A binder for this site on the molybdate ABC transporter substrate-binding protein from Bacillaceae faces a mixed chemical problem. Hydrophobic side chains lie among serines, amides and exposed backbone, so covering the greasy parts also strips water from polar groups, which then need new partners. The structures and binding effects described here all come from prediction, and none from the bench.

The target sequence: MKKTNYIIGILFLAVLLSSCGANSQQKTVVYISAASSLKKPVTEWKERFEKTHKDIEIKTNFGASGILINQIKNGAPADLMFSAQSIRRFISDDDKIDIKKEEIIASNELVFVSGMKVDSPVDSIEDIPSTAKLGIGNPDMVPAGYYAKKALQKVNHSKVKIIYSQNAVHLKGLIETGAVEYAIMYRTDALENQRINIIKNIPSNWYPAIQYPLYSITEKKAAKQFMTYVRSKEGQKVLKKYNFRESVNN

The starting minibinder, 90 residues long: SDEEKRKKIEKKIKFVQEMLKNYMKKNPENRKEALKLFKAITKLQKFLGNRKKAKKIDNLLFEIASAFEEGMNEKDLKEYTKIVKKLIKQ

The predicted pose of the binder on its target:
């Protein structure tokens, strides 16, 4: 009688231990909010990271940087925020958002370009002939236009006919159709379009740095592991694939 | 002057309205939500005489224009419509 009771008890315990092992499918979730302009590198980082970290799931929320930070201020889950600009534009001193770390993970730059229909393009903005047009984003409304205006202050452009575009998509259309012969645009936008000829990089000291900050919102270990991957040689290859510049500072 | 500042903000309203018109042509699946934001942006003209609201409107218009450069999606359109409507009611 007593030995039979022990055998039943042991079998019951073994069944319980087996059930515990079968439920080890739970994943640690990392919440990432990311600016829509970073969707491609962030999505590829997620896919590659998850292949080698089967215990971690990355959940992404893409949108405009101002909307993302507003959601976080209102309690939306986020461990990391990849922004297209400083969040200081969107928060006041009275806002209580707990940023654990701020770092620059990528940069962009301006390029001087011509359309593919332009024969023998000039190699300098001040040499653009009066019969040609230079397209830039509207400097009062479009960040790329703001940077281009700052850069233009470094060259004599008094004879250059300047046309304002609404956004990067509109500017690409103007250069592709020949409505303007030249443009200043983000390197990332120019390299995505094989109908645009890059003449030269605009010197980086002619305009304020174009930077993509990362904000760590929590100290979750899995989020730190993701950032270790992002900073790695393999993670940085993804940035290069999508034509972003690496951060020059560690 | 106050009149020059109001005219500058009016130009920004028109600029964002043109961005929304172009957006709707290229993104017909989001036309309904883009039109809601367009109508809300149009109402902002009535509030440019209030100094506090005019400053908030100016900042919001730049933020919306920047969102187009980042890649405006349907959720962003809905959220900006809510933000514009809340600003009008305050």
């Amino acid at each position: 009688m007593k030995k039979t009771n022990y055998i039943i008890g042991i079998l019951f315990l073994a069944v319980l231990l087996s059930s515990c092992g079968a439920n080890s499918q739970q994943k640690t979730v990392v919440y990432i909010s990311a600016a829509s302009s970073l969707k491609k590198p962030v999505t590829e980082w997620k896919e590659r990271f998850e292949k080698t970290h089967k215990d971690i799931e990355i959940k992404t929320n893409f949108g405009a940087s101002g909307i993302l930070i507003n959601q976080i201020k209102n309690g939306a889950p986020a461990d990391l925020m990849f922004s297209a600009q400083s969040i200081r534009r969107f928060i006041s001193d009275d806002d209580k958002i707990d940023i654990k770390k701020e770092e620059i993970i990528a940069s962009n730059e301006l390029v001087f370009v011509s359309g593919m229909k332009v024969d023998s393009p000039v190699d300098s903005i001040e040499d653009i002939p009066s019969t040609a047009k230079l397209g830039i984003g509207n400097p009062d409304m479009v960040p790329a236009g703001y940077y281009a205006k700052k850069a233009l202050q470094k060259v004599n452009h008094s004879k250059v006919k300047i046309i304002y575009s609404q956004n990067a998509v509109h500017l690409k259309g103007l250069i592709e159709t020949g409505a303007v012969e030249y443009a200043i645009m983000y390197r990332t936008d120019a390299l995505e379009n094989q109908r645009i000829n890059i003449i030269k990089n605009i010197p980086s000291n002619w305009y304020p740095a174009i930077q993509y900050p990362l904000y760590s919102i929590t100290e979750k270990k899995a989020a730190k592991q993701f950032m270790t991957y992002v900073r790695s040689k393999e993670g940085q290859k993804v940035l290069k694939k999508y034509n972003f510049r690496e951060s020059v500072n560690n | 002057s106050d009149e020059e500042k109001r005219k500058k903000i009016e130009k920004k309203i028109k600029f964002v309205q043109e961005m929304l018109k172009n957006y709707m042509k290229k993104n017909p699946e989001n036309r309904k939500e883009a039109l809601k934001l367009f109508k809300a942006i149009t109402k902002l003209q009535k509030f440019l005489g209030n100094r506090k609201k005019a400053k908030k409107i100016d900042n919001l218009l730049f933020e919306i224009a920047s969102a187009f450069e980042e890649g405006m999606n349907e959720k962003d359109l809905k959220e900006y419509t809510k933000i514009v409507k809340k600003l009008i009611k305050q």

Each variant is built on and compared with the baseline, meaning the best design so far. Mutations always refer to the binder.

## Variant 1

In silico, Lys12Tyr + Ile83Ala should lower affinity for the target. In helix 1, the tyrosine keeps the lysine's contact with target Met141 and adds Asp140. In helix 4, alanine gives up a glancing contact with target Ile67. These modest changes do not readily explain the loss.

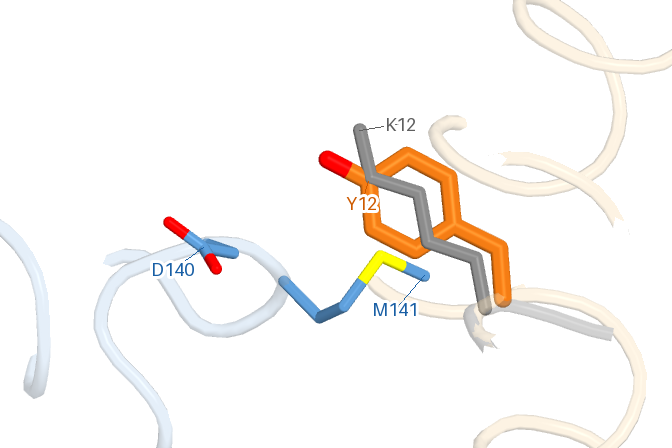
Lys12Tyr beside target Asp140 and Met141, with the old side chain gray, the new one orange and target residues blue. In every panel, a dashed line is a polar contact in that particular model; the discussion ignores those that don't recur across predictions.

## Variant 2

My read on Glu18Leu + Lys26Asn + Glu79Val + Tyr80Met: probably a loss in predicted affinity. On helix 1, Leu18 settles against target Gln166, but Asn26 lets go of target Val169. Both helix 4 replacements still meet target Ile67. Unmutated positions suffer too, including the hydrogen bond from binder Glu69 to target Tyr186, which suggests a shift across the interface.

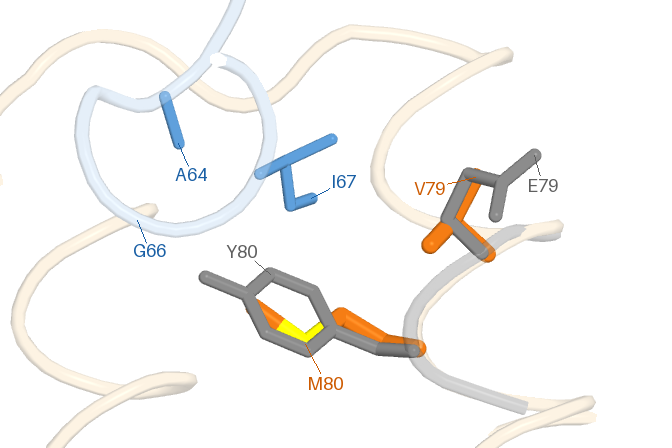
Tyr80Met and Glu79Val near target Ala64, Gly66 and Ile67.

## Variant 3

Val16Glu + Ala67Leu + Lys75Gln + Glu79Leu behaves in the model as a severely compromised binder. Originally, binder Val16 and Ala67 graze target Met141 and Ala64, while binder Lys75 bonds to target Asn61 and Glu79 rests on target Ile67. No reliable complex emerges afterwards. Charge at 16 or bulk at 67 could be responsible, but neither is isolated.

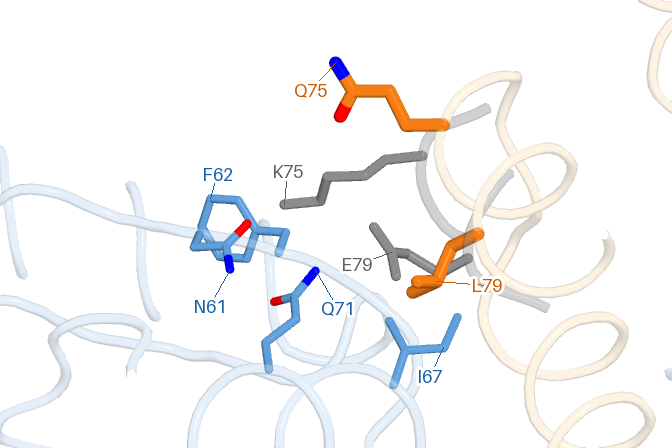
Glu79Leu and Lys75Gln with target Asn61, Phe62, Ile67 and Gln71.

## Variant 4

By computation, Lys12Met + Phe62Tyr + Glu70His + Asp76Tyr should lower affinity sharply. In the baseline, Glu70 at the end of helix 3 hydrogen-bonds to target Ser65 and Gln85, and Asp76 in helix 4 to the backbone of target Ala64. Carboxylates suit such donors, so I suspect the rings replacing them, although the variant's placement is too uncertain to check.

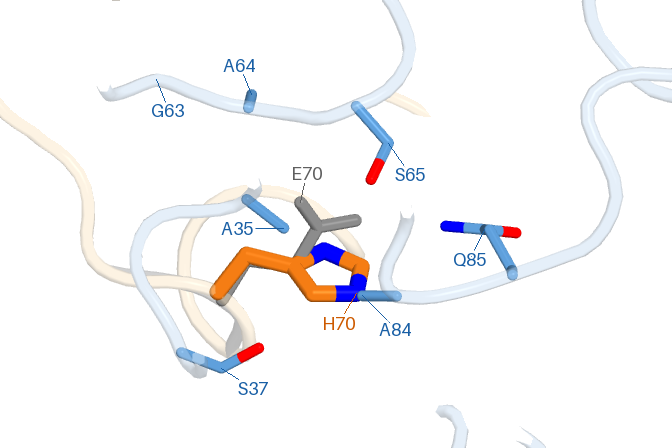
Glu70His, laid onto the earlier design's pose, among target Ser37, Ala64, Ser65 and Gln85.

## Variant 5

Here is my read on Phe15Glu + Lys26Ser + Phe62Glu + Asp76Glu: probably a large loss in computed affinity. Binder Phe15 and Phe62 approach target Met141 from helices 1 and 3, with Phe15 also covering target Val142. The model finds no convincing arrangement for the variant. Charges would plausibly cover this hydrophobic patch poorly, though the other mutations may contribute.

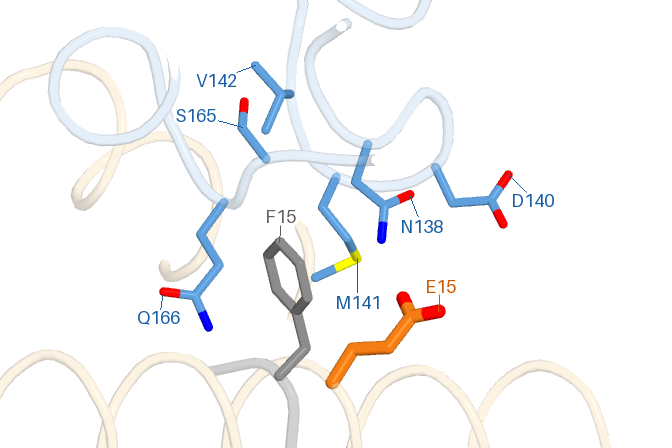
Phe15Glu facing target Asn138, Met141, Val142 and Gln166.

## Variant 6

Glu69Ile + Tyr80Arg comes out as a much weaker binder in prediction. Binder Glu69, in helix 3, hydrogen-bonds to target Tyr186 and the Ala144 backbone, which an isoleucine side chain cannot do. Arginine brings charge to where binder Tyr80 lies against target Ile67. Either could hurt, and there is no trustworthy complex to inspect.

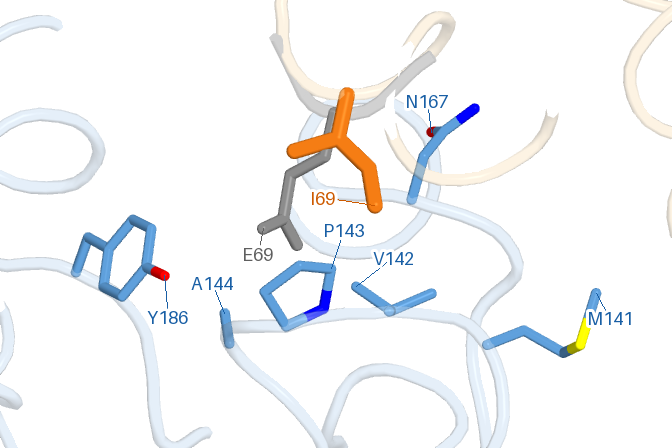
Glu69Ile near target Pro143, Ala144, Asn167 and Tyr186.

## Variant 7

In silico, Ser66Met + Glu69Ala + Ile83Phe should reduce affinity. Binder Met66 adds packing against target Gln85, and Phe83 lies on target Ile67 and Asn70. Binder Ala69 still touches target Pro143 but loses the glutamate's hydrogen bonds. My inference is that the extra packing does not repay the lost polar pairing.

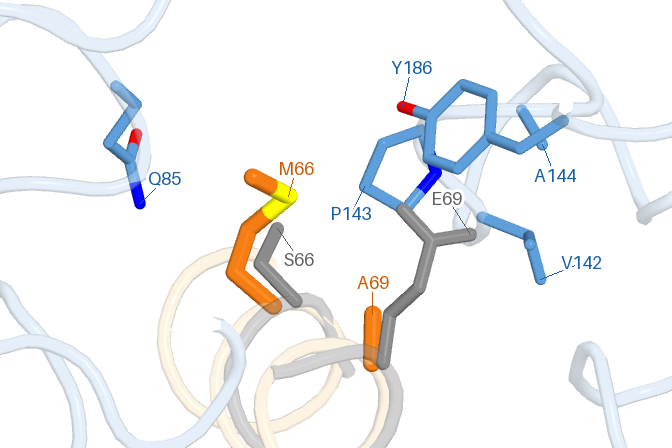
Glu69Ala and Ser66Met with target Gln85, Pro143, Ala144 and Tyr186.

## Variant 8

I read Phe15Val + Ala67Gln as a probable steep fall in predicted affinity. The baseline's Phe15 ring spans target Asn138, Met141, Val142 and Gln166, more surface than valine could cover. Glutamine may also crowd the spot where binder Ala67 brushes target Ala64. The binder cannot be placed with confidence, so both ideas remain conjecture.

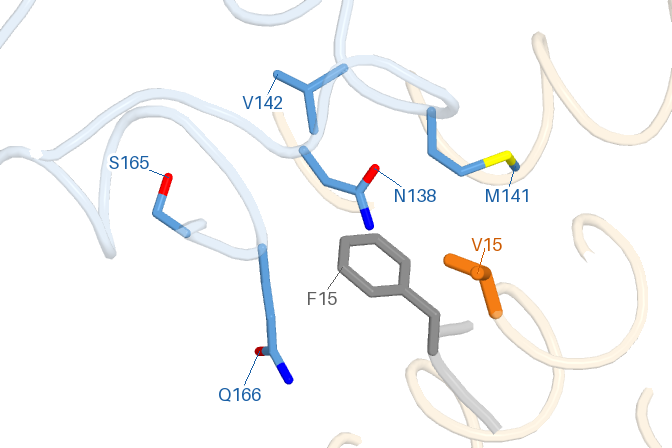
Phe15Val opposite target Asn138, Met141, Val142 and Gln166.

## Variant 9

Met19His + Phe62Val behaves as a compromised binder in the model. His19, in helix 1, gains hydrogen bonds to target Asn167 and the Gln166 backbone. However, binder Val62 only skims target Arg89 and Met141, where the ring had packed, and binder Glu69 loses its hydrogen bonds. Perhaps a large residue at 62 helps seat helix 3.

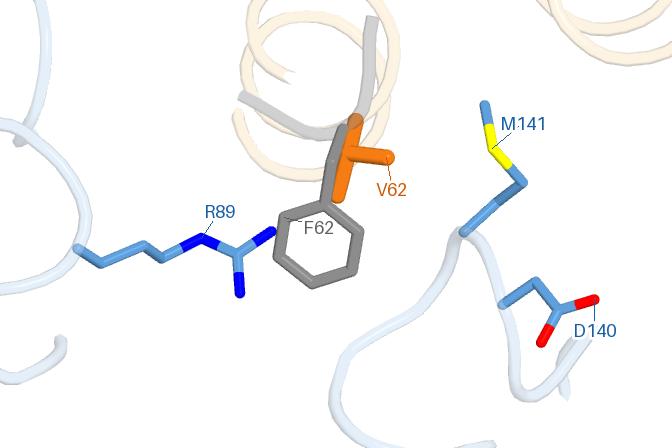
Phe62Val beside target Arg89, Asp140 and Met141.

## Variant 10

In silico, Ile41Val + Lys75Gln + Ile83Met should raise affinity, and it becomes the baseline. Position 41, in helix 2, has no lasting target contact either way. Binder Gln75 trades the lysine's hydrogen bond with target Asn61 for a light touch on Gln71, and Met83 grazes target Ile67 as isoleucine did. The contacts leave this gain unexplained.

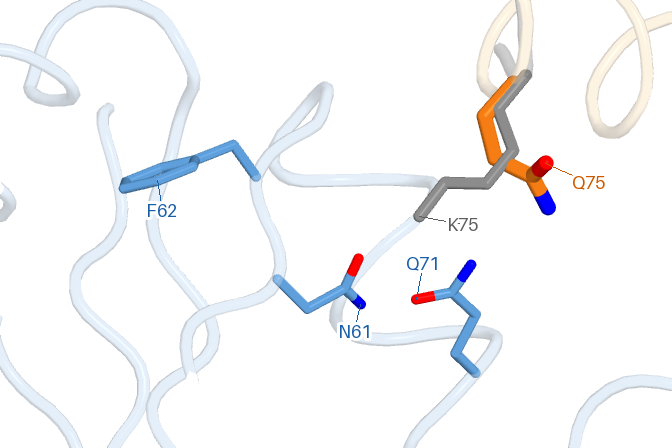
Lys75Gln near target Asn61, Phe62 and Gln71.

## Variant 11

My read on Met19Thr + Glu79Phe: probably a large loss in modelled affinity. Binder Phe79 covers target Ile67 and Asn70, but the short Thr19 hardly reaches target Gln166. Helix 3 also seems to shift: Ser66 leaves target Pro143, and Glu69 exchanges its bonds to target Ala144 and Tyr186 for the Ala168 backbone.

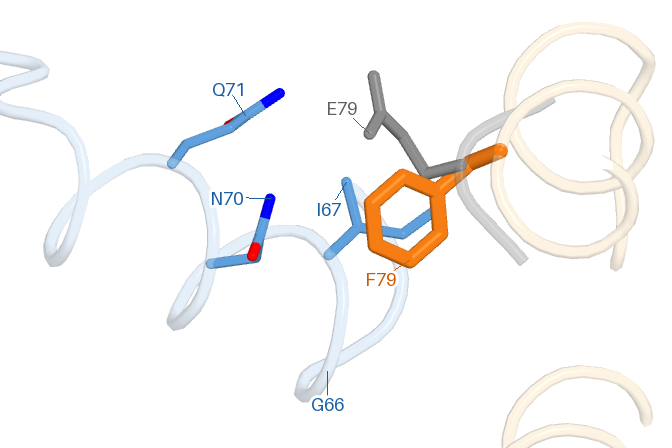
Glu79Phe alongside target Ile67, Asn70 and Gln71.

## Variant 12

Met19Gln + Phe62Tyr behaves as an improved binder in prediction, and both mutations carry forward. Binder Gln19 preserves the packing against target Gln166 and adds a hydrogen bond to its backbone. Binder Tyr62 retains the ring's contacts with target Arg89, Asp140 and Met141. The pair may succeed because it adds polar pairing without surrendering coverage.

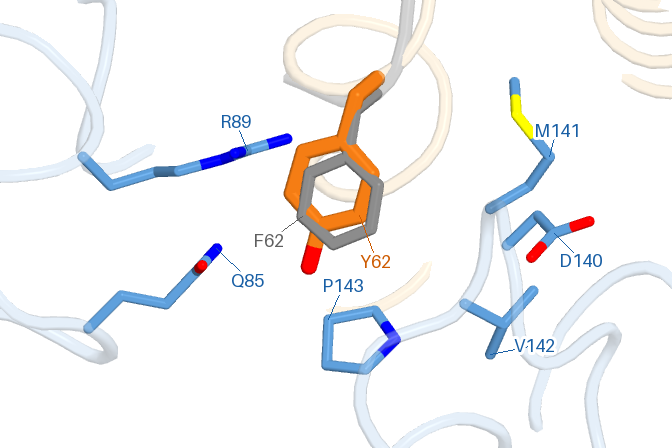
Phe62Tyr with target Gln85, Arg89, Asp140 and Met141.

## Variant 13

By computation, Gln45Arg + Glu69Asp + Glu79Gly + Tyr80Phe should raise affinity, making this the new baseline. The shorter acid at 69 leaves target Pro143, Ala144 and Tyr186 to lie against Asn167 and hydrogen-bond to the Ala168 backbone. Binder Arg45, in helix 2, makes no persistent contact.

In helix 4, Phe80 keeps target Ala64 and Ile67, while Gly79 largely releases Ile67. Binder Gln75 now bonds to target Asn61, Gln71 and the Phe62 backbone. Trimming the helix may let it settle better, but no single mutation can take the credit.

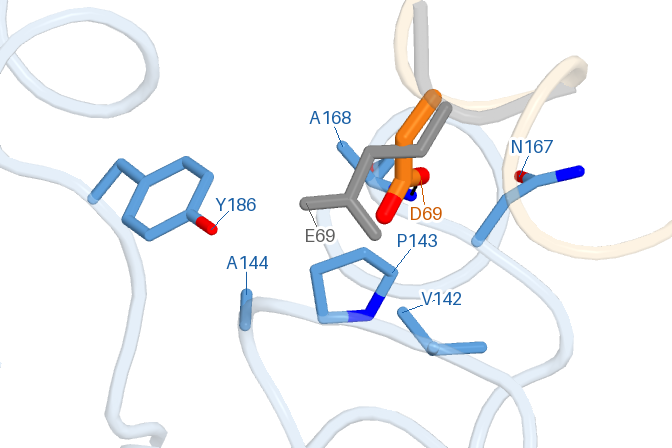
Glu69Asp among target Pro143, Ala144, Asn167, Ala168 and Tyr186.

## Variant 14

Here is my read on Lys12Asp + Asn73Gln: probably no real difference in predicted affinity, so the baseline stands. Binder position 12 meets target Met141 with either charge. In the binder's loop, Gln73 loses the asparagine's bond to the target Phe62 backbone and merely brushes Ser36, suggesting that this bond is dispensable here.

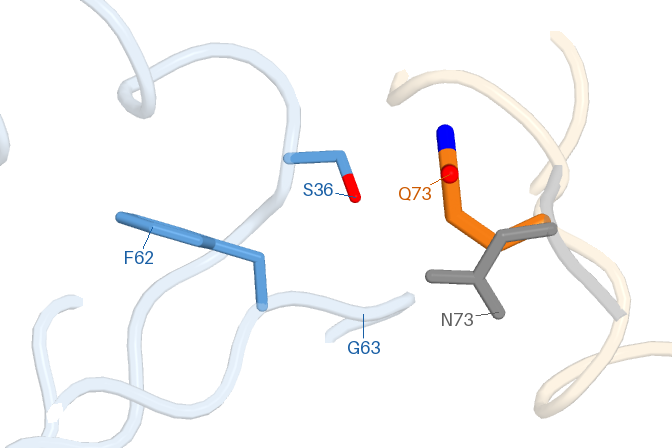
Asn73Gln near target Ser36, Phe62 and Gly63.

## Variant 15

Glu18Met + Tyr62Asp + Ala65Ile + Gly79Leu behaves in the model as a badly compromised binder. Binder Met18, Ile65 and Leu79 contact target Gln166, Met141 and Ile67, respectively. But binder Asp62 loses the tyrosine's packing on target Met141 and its hydrogen bond, present in this baseline, to Gln85. It scarcely reaches target Arg89 despite the opposite charge. Binder Ser66, Asn73 and Gln75 also shed contacts, hinting at a wider disturbance.

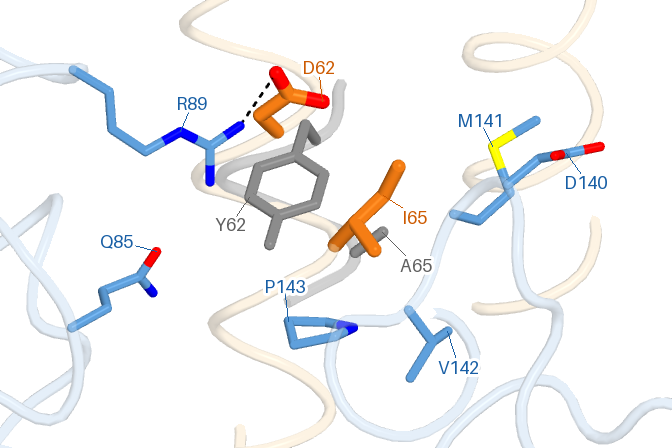
Tyr62Asp and Ala65Ile with target Gln85, Arg89 and Met141.

## Variant 16

In silico, Lys12Asp + Tyr23Phe should not alter affinity, and neither mutation is kept. Binder Asp12 again rests on target Met141, and position 23 has no stable target contact with either ring. A salt bridge appears between binder Lys11 and target Asp140 without evident net benefit, perhaps because water competes for those charges.

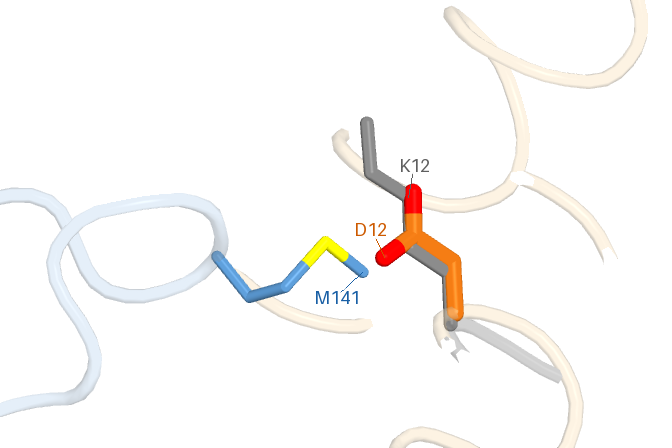
Lys12Asp beside target Met141.

## Variant 17

I read Phe15Trp + Glu70Lys + Asp76Asn as a probable large loss in computed affinity. Lysine puts a positive charge where binder Glu70 accepts hydrogen bonds from target Ser65 and Gln85. Asparagine removes the charge beside the target Ala64 backbone, and tryptophan may overfill the space by target Met141. With no dependable complex predicted, I cannot apportion the damage.

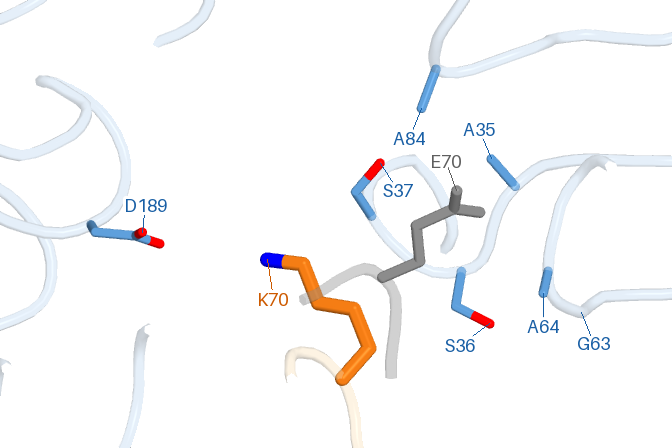
Glu70Lys among target Ser36, Ser37, Ala64 and Ala84.

## Variant 18

Glu18Lys + Phe80Tyr + Met83Ile behaves in prediction as a binder equivalent to the baseline, which stays. Binder position 18 only grazes target Gln166 with either charge. Binder Tyr80 keeps target Ile67 but drops Ala64, and Ile83 loosens the methionine's contact with target Asn70. Binder Tyr62 picks up target Asp140, possibly offsetting these small losses.

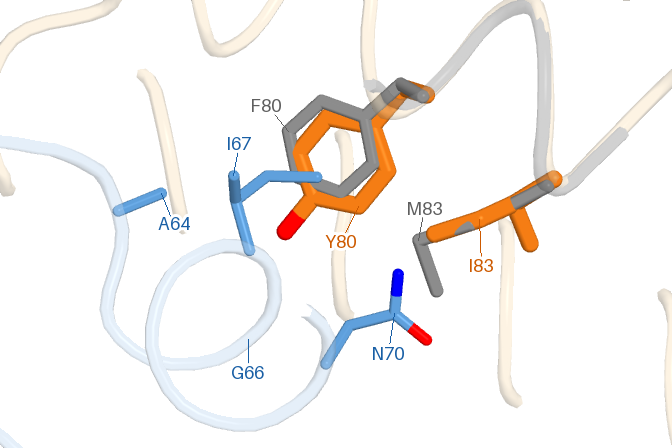
Phe80Tyr and Met83Ile near target Ala64, Ile67 and Asn70.

## What this target wants

The best design is variant 13, predicted to bind far better than the start. It carries Met19Gln + Ile41Val + Gln45Arg + Phe62Tyr + Glu69Asp + Lys75Gln + Glu79Gly + Tyr80Phe + Ile83Met.

Its sequence: SDEEKRKKIEKKIKFVQEQLKNYMKKNPENRKEALKLFKAVTKLRKFLGNRKKAKKIDNLLYEIASAFDEGMNEQDLKGFTKMVKKLIKQ

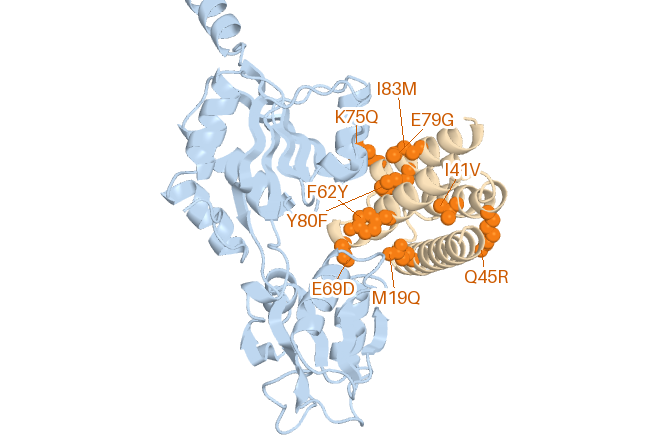
The final complex, with the target pale blue, the binder pale orange and side chains that differ from the start as orange spheres.

The predictions favor aromatic cover around target Met141, supplied by phenylalanine at binder position 15 and tyrosine or phenylalanine at 62. Every variant with valine or an acid at either position fares worse. Nearby, glutamine at binder 19 offers both the reach and the amide to engage target Gln166.

They also favor acids facing the target's backbone and neutral polar groups. Binder Glu70 pairs with target Ser65 and Gln85, Asp76 with target Ala64, and Asp69 with target Ala168, although glutamate at 69 finds partners too. Along binder helix 4, the preferred combination is Gln75 for hydrogen bonding, glycine at 79 and a ring at 80 against target Ile67. Binder positions 12 and 18 appear tolerant of either charge.

The changes to avoid, on these predictions, are removing the acids at binder 69, 70 and 76, enlarging Ala67, and adding hydrophobic bulk at 79. Because every variant combines mutations, these are inferred preferences, but extra packing at the edges repeatedly fails to make up for lost aromatic cover or hydrogen bonds.